# Nanobody variants against a DUF4258 domain-containing protein

The target is a DUF4258 domain-containing protein from the Parcubacteria group.

Target sequence: MIIFTNHALKRMRERKVSRAQVLETIKNPEIEIVEDGNIKLARRGFAGKSLEVAIENGGNKTIVITLYWL

Starting nanobody, numbered sequentially along the chain: QVQLVESGGGSVQPGESLRLSCQASGRGFRIIEMAWYRQAPGKQRELVARIMITGHTEYGDSAWGRFTISRDNTRNTVYLQMTSLNVEDTAVYYCNGDALKRGHYAEDYNYWGRGTQVTVSS

Folding the sequences together gives this model.
């Protein structure tokens, strides 16, 4: 189950990132980076720009923390 | 609850540098973004810089490559290093943070500090 923080939803509006782009990046990342604190970075390209999504995995849930174009 | 306390403001002359600090405190929260905003008299509050939990940064137009945001996670402190200051940088600088509640998911809150005055005058 994928859950968005209020912060992530706000940044999606500001940065014009769609829910579909976030979900595709999480499900089919081109690059994954494991960070401290159970945070994982997922990256995927869209029309010449790379989207990075920071997620936290916990049990049956994935929390979308933040995202931005690189 | 998270509390944000700014420090390091003051009066300086044009061309000088100043470092602002914002210390976050609170139990049961993880900081996911820290930011500096500023508000000059008669103007709207504007973004100066952001730093995400990932280390990714963003800068507002007002920074013009003169300001650097950085973070010390061991002290829960975010800094704004300001160089080549000019009179247009005179404003109250506010710390802002998004915090995620520990032991919960998708529950996050936004907090403001009280601000610190920066005055640039000759």
């Amino acid at each position: 189950m994928i859950i968005f923080t209020n912060h992530a939803l706000k940044r999606m509006r500001e940065r014009k990132v769609s829910r579909a782009q976030v979900l595709e990046t999480i499900k089919n990342p081109e690059i994954e980076i494991v960070e401290d604190g159970n945070i994982k970075l997922a990256r995927r390209g869209f029309a010449g720009k790379s989207l990075e999504v920071a997620i936290e995995n916990g049990g049956n849930k994935t929390i979308v923390i933040t995202l931005y174009w690189l | 609850q998270v509390q944000l306390v700014e420090s390091g403001g003051g009066s300086v002359q044009p061309g000088e540098s100043l470092r602002l600090s914002c210390q976050a405190s609170g139990r049961g929260f993880r900081i996911i973004e820290m930011a500096w905003y500023r508000q000059a008299p008669g103007k709207q509050r504007e973004l100066v810089a952001r730093i995400m939990i990932t280390g990714h940064t963003e800068y507002g137009d007002s920074a013009w490559g003169r300001f650097t945001i950085s973070r010390d996670n061991t002290r829960n402190t975010v800094y704004l290093q300001m160089t080549s200051l000019n009179v247009e940088d005179t404003a109250v600088y506010y710390c802002n943070g998004d915090a995620l509640k520990r032991g919960h998911y998708a529950e996050d809150y936004n907090y403001w500090g009280r601000g610190t005055q920066v005055t640039v005058s000759s």

Every structure and binding outcome described here is a computational prediction, not a measurement.

## R50A

The R50A variant is predicted to be a worse binder than the parent sequence. In CDR2, Arg50 forms a salt bridge with target Glu14, despite lying near the positive Arg11 and Arg15. Alanine makes no steady contact. Binder Glu33 gains a hydrogen bond to target His7, but binder Asp98 loses its bridge to Arg11. Arginine's attraction seems to outweigh its repulsion.

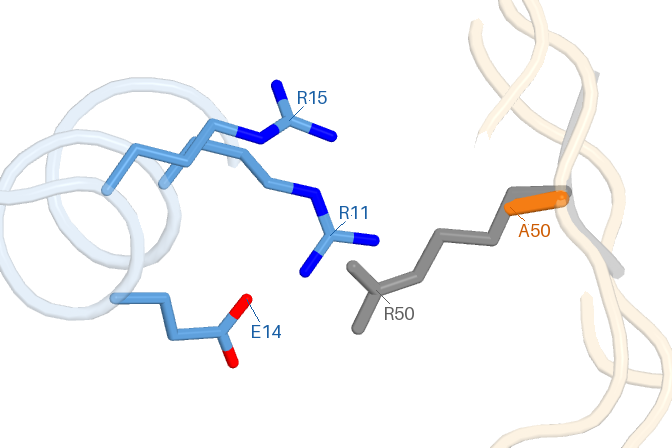
R50A near target Arg11, Glu14 and Arg15, with the old side chain gray, the new one orange and target residues blue. In every panel, a dashed line is a polar contact in that particular model; the text follows the consensus of the predictions, so the two can differ.

## T54M

For T54M, the computed outcome is a loss relative to the parent. Thr54 in CDR2 rests against target Leu41 and hydrogen-bonds to Tyr68. Methionine reaches Glu35, Ile39 and Leu41, but has no hydroxyl for that bond. The wider packing apparently cannot replace threonine's compact, polar fit.

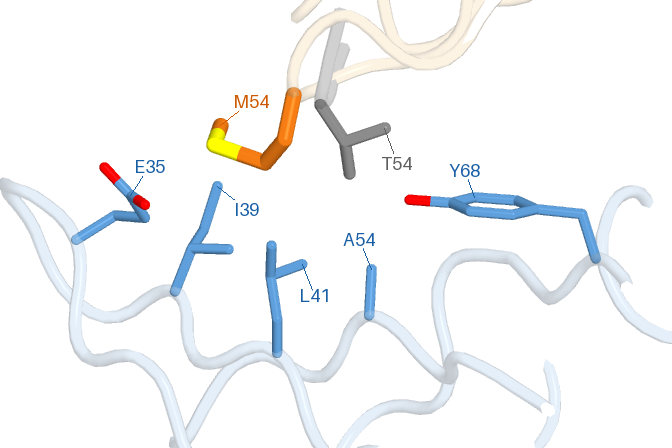
T54M among target Glu35, Ile39, Leu41, Ala54 and Tyr68.

## D108K

With D108K, the binder is expected to hold the target far less tightly. Asp108 in CDR3 lies against target Thr5 and Asn6 and hydrogen-bonds to the backbone of Asn6 and His7. Lysine only grazes Asn6. A helix begins here, and its exposed backbone NH groups probably suit a long, positive side chain poorly.

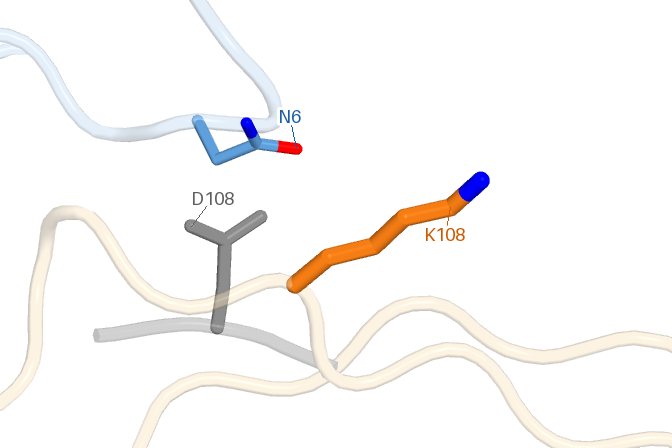
D108K beside target Asn6, with the old binder overlaid on the new pose.

## A106M

After A106M, predicted affinity increases. In CDR3, alanine's packing on target Ile3 gives way to methionine's faint contact with Phe4, Asn6 and Leu9. Binder Leu100 and Tyr105 now meet target Thr5, and Tyr105 forms a backbone-to-backbone hydrogen bond with Asn6, while binder Asp108 releases both of those residues. The benefit may come from this resettling of the loop. A106M joins the parent sequence.

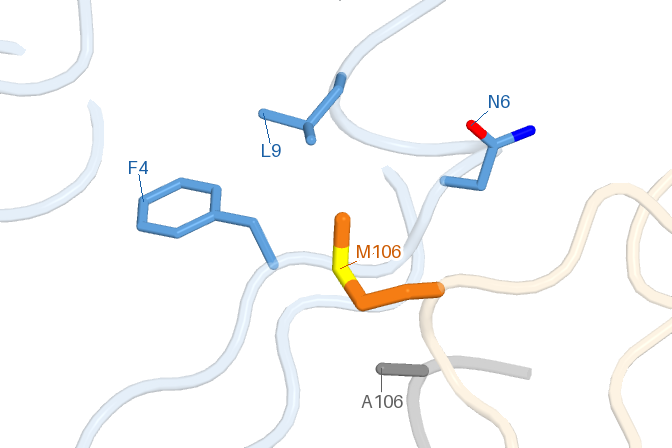
A106M near target Phe4, Asn6 and Leu9, with the old binder overlaid on the new pose.

## R50K + D108Y

The R50K + D108Y variant is modelled as a much worse binder than the parent. Lys50 stays near target Arg11 and Arg15 without bridging to Glu14. Asp108, which pairs with target Lys10 in this parent, becomes a tyrosine lying against Asn6 and His7. Binder Asp98 also loses Lys10. The missing charge pairs are a plausible cause, though the two substitutions' shares cannot be separated.

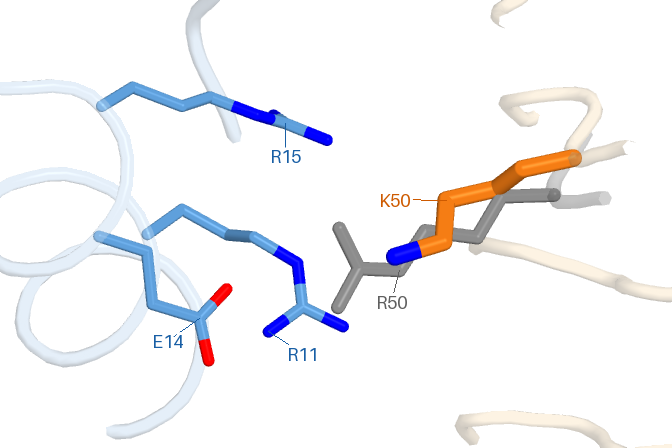
R50K near target Arg11, Glu14 and Arg15.

## H56L

Measured against the parent's prediction, H56L is a computed loss. Both histidine and leucine at this CDR2 position pack against target Tyr68, so the contacts do not explain the difference. A flat, polar ring may simply suit the tyrosine better.

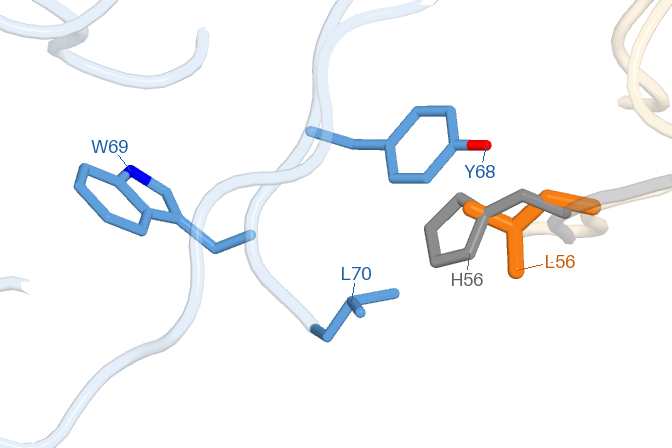
H56L beside target Tyr68, Trp69 and Leu70.

## T54S

With T54S, the binder is predicted to bind less avidly. Serine keeps threonine's contacts with target Leu41 and Tyr68 and adds a hydrogen bond to Glu52. Elsewhere, some contacts form, but binder Arg50 and Glu58 lose their bridges to target Glu14 and Arg15. A hydroxyl alone is apparently not enough, and threonine's methyl group may help position CDR2.

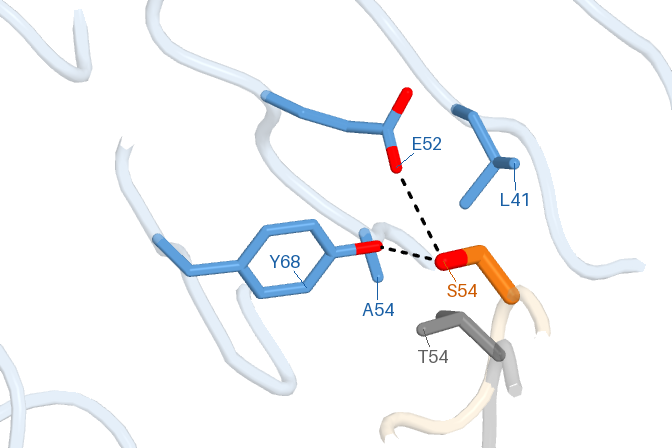
T54S among target Leu41, Glu52, Ala54 and Tyr68.

## R50L

Affinity is expected to fall with R50L. Leucine removes the like-charge encounter with target Arg11 and Arg15, but gives up the Glu14 bridge and merely brushes Arg15. A hydrocarbon side chain seems to offer little to this charged helix face.

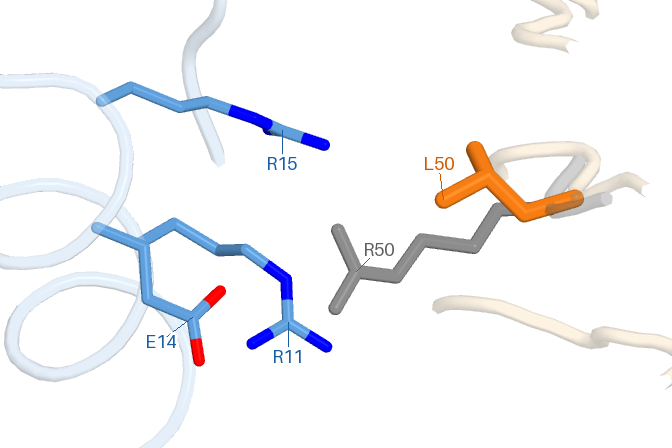
R50L facing target Arg11, Glu14 and Arg15.

## R50H

The R50H variant is predicted to be a far weaker binder than the parent. Histidine, shorter than arginine and mostly neutral, loses the bridge to target Glu14 and makes only marginal contact with Arg15. That fits the direction of the change, but does not explain why it exceeds the loss with leucine.

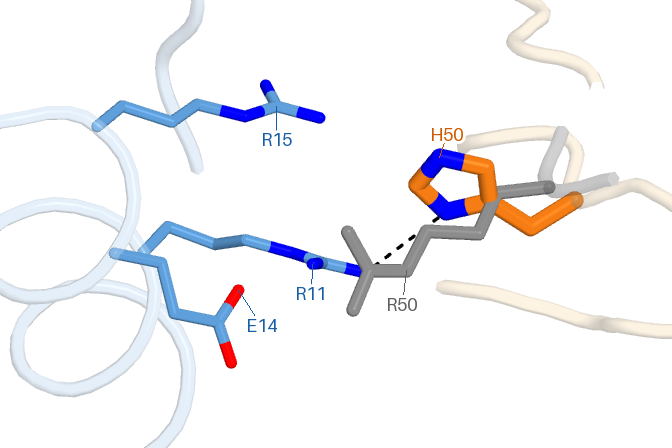
R50H near target Arg11, Glu14 and Arg15.

## D108P

The computed outcome for D108P is a large loss. Proline cannot keep aspartate's salt bridge with target Lys10 and hardly reaches Asn6. Binder Asp98 also lets go of Lys10, and binder Tyr105 leaves target Thr5. Proline's rigid backbone may disturb CDR3 beyond the removal of a charge.

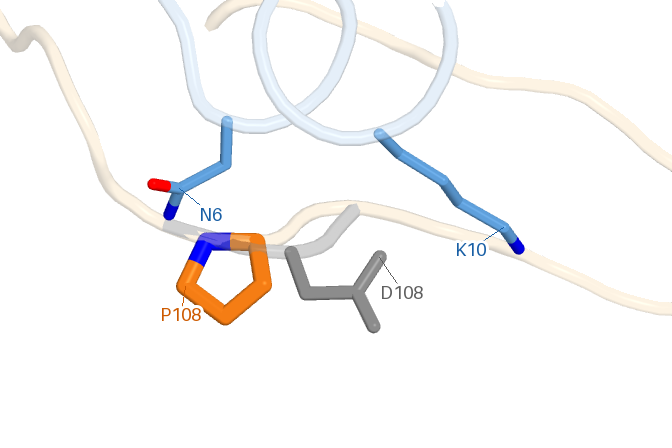
D108P near target Asn6 and Lys10.

## D98T

With D98T, the modelled binding is much weaker. Asp98 in CDR3 packs against and hydrogen-bonds to target His7 while bridging to both Lys10 and Arg11. Threonine keeps only the packing. Binder Tyr105 loses its hold on target Thr5 and Asn6, and binder Asp108 loses Lys10, suggesting that this carboxylate anchors much of the loop.

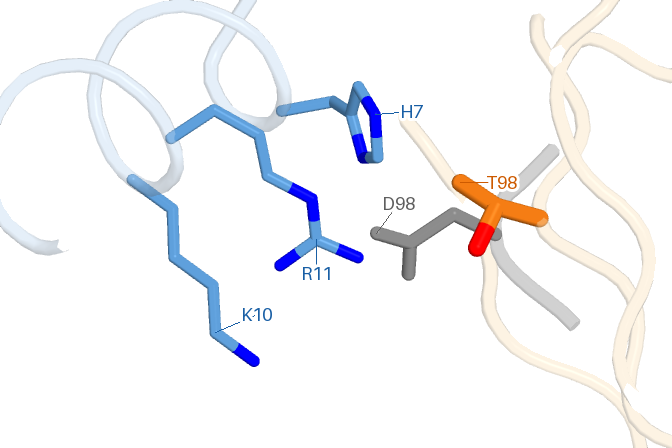
D98T beside target His7, Lys10 and Arg11.

## M52A

Predicted affinity rises with M52A. Met52 in CDR2 packs against target Tyr68, which alanine scarcely reaches. No new contact accounts for the gain, although removing a long, flexible side chain might relieve crowding. M52A is carried forward alongside A106M.

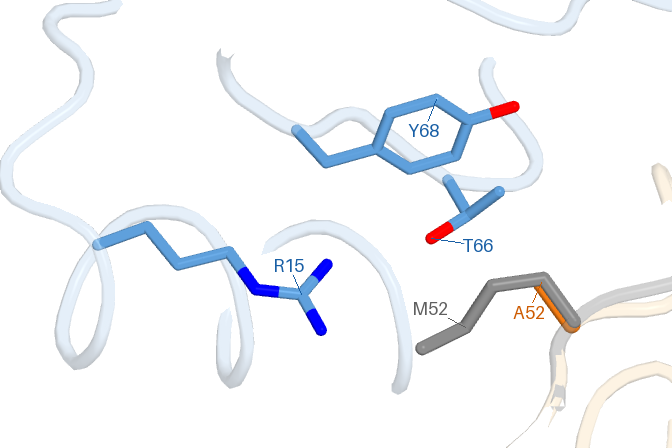
M52A near target Arg15, Thr66 and Tyr68.

## E33I + D98N

The E33I + D98N variant is computed to bind far worse than the parent. Glu33 in CDR1 and Asp98 both contact target His7 and pair with Arg11, with Asp98 also reaching Lys10. With both charges gone, the nanobody adopts a different pose, in which Ile33 skims target Trp69 and Asn98 skims Arg15. The two acids may together set the binding orientation.

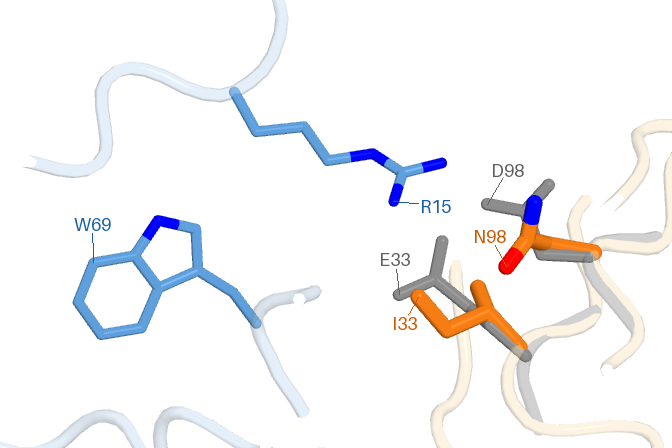
E33I + D98N with target Arg15 and Trp69, the old binder overlaid on the new pose.

## R30D + I53F

For R30D + I53F, the predicted outcome is a gain over the parent. In CDR1, Asp30 makes no steady contact where arginine bridged to target Glu56, but binder Arg102 takes over that partner. In CDR2, Phe53 extends isoleucine's contact with target Ile39 to Ala54 and Ile65. Binder Leu100 also gains Ile65, and binder Glu33 gains target Arg15. Fuller coverage of the hydrophobic strands is a plausible benefit, though neither substitution is tested alone. Both enter the parent sequence.

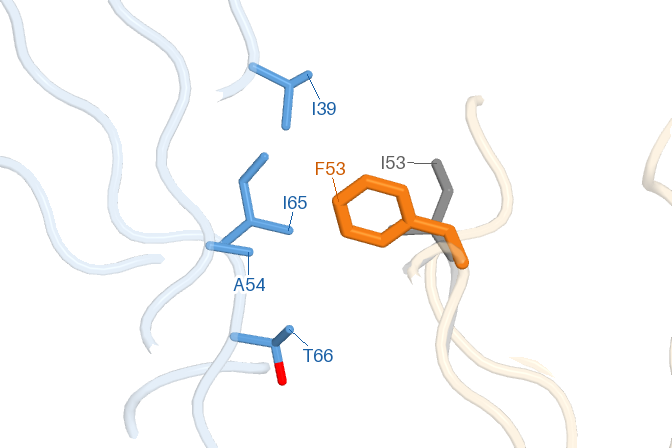
I53F against target Ile39, Ala54, Ile65 and Thr66.

## F53S

With F53S, the binder is expected to bind far less avidly. Small, polar serine keeps none of phenylalanine's packing on target Ile39, Ala54 and Ile65. Binder Leu100 also loses Ile65, and binder Glu33 and Asp98 each lose a salt bridge. This supports a need for hydrophobic bulk at position 53, without showing what R30D contributes.

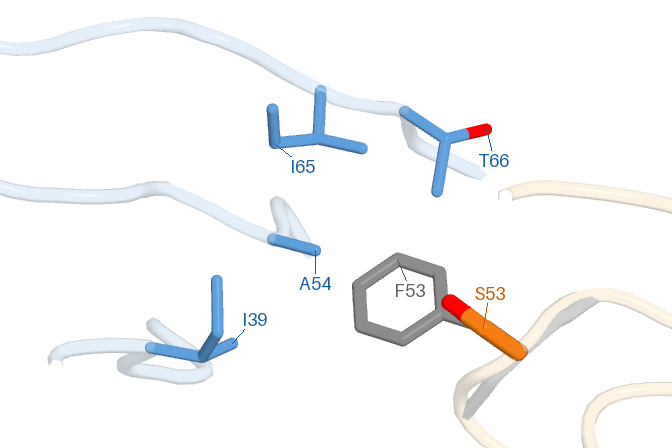
F53S near target Ile39, Ala54, Ile65 and Thr66.

## R50H on the updated parent

In the parent that now carries M52A, R30D and I53F, R50H lowers predicted affinity, though less steeply than before. Histidine again forfeits the bridge to target Glu14 and only brushes Arg11 and Arg15. Arginine's long reach and charge appear to matter in both backgrounds.

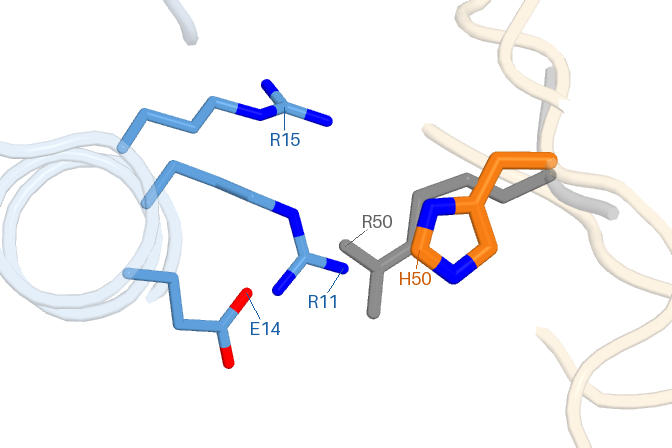
R50H in the updated parent, near target Arg11, Glu14 and Arg15.

## L100Y + D108S

The L100Y + D108S variant is predicted to bind about as well as the parent. In CDR3, Tyr100 keeps leucine's packing on target Thr5 and Ile65 and adds a hydrogen bond to Glu56. Ser108 gives up the Lys10 bridge and makes little contact with Asn6. A gain may offset a loss, or both substitutions may be nearly neutral. The parent sequence is retained.

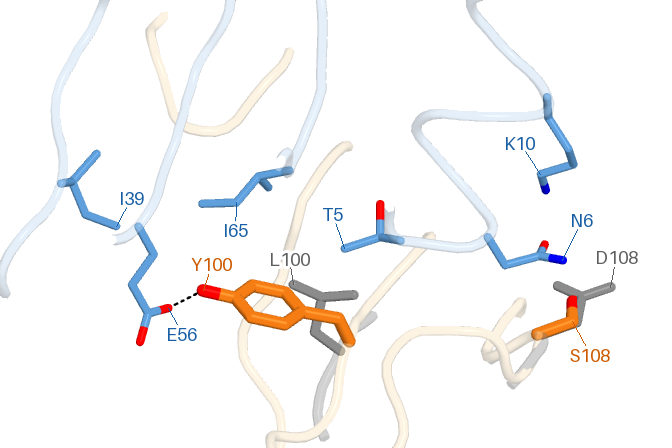
L100Y + D108S with target Thr5, Asn6, Lys10, Ile39, Glu56 and Ile65.

## Final design

The best design carries R30D + M52A + I53F + A106M. It is predicted to bind far better than the starting nanobody, and its interface is modelled with confidence.

Final sequence: QVQLVESGGGSVQPGESLRLSCQASGRGFDIIEMAWYRQAPGKQRELVARIAFTGHTEYGDSAWGRFTISRDNTRNTVYLQMTSLNVEDTAVYYCNGDALKRGHYMEDYNYWGRGTQVTVSS

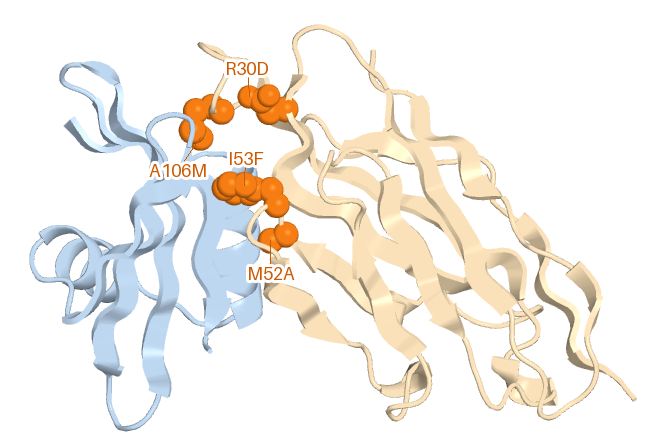
The final complex, with the target pale blue, the binder pale orange and side chains that differ from the start as orange spheres.

## What the target wants from a binder

Along the target's charged helix, the predictions favor complementary charges. Binder Asp98 and Glu33 engage His7 and the basic residues Lys10, Arg11 and Arg15, supported by binder Glu58 and Asp108. Position 50 favors arginine, the only residue tried there that bridges to target Glu14.

On the target's strands, they favor hydrophobic coverage: binder Phe53 over Ile39, Ala54 and Ile65, with Ile32, Leu100 and Tyr105 extending the packing. Binder Arg102 pairs with target Glu56. Beside target Tyr68, the preferred binder residues are threonine at 54, histidine at 56 and a small alanine at 52. Methionine is favored at 106, perhaps for how it positions CDR3.

The predictions argue against removing the charge at 98, replacing Arg50, putting a small polar residue at 53, or placing lysine or proline at 108, where serine is tolerated at least alongside Tyr100. Added contacts alone do not ensure better predicted binding, so each substitution is best judged by what happens across the whole interface.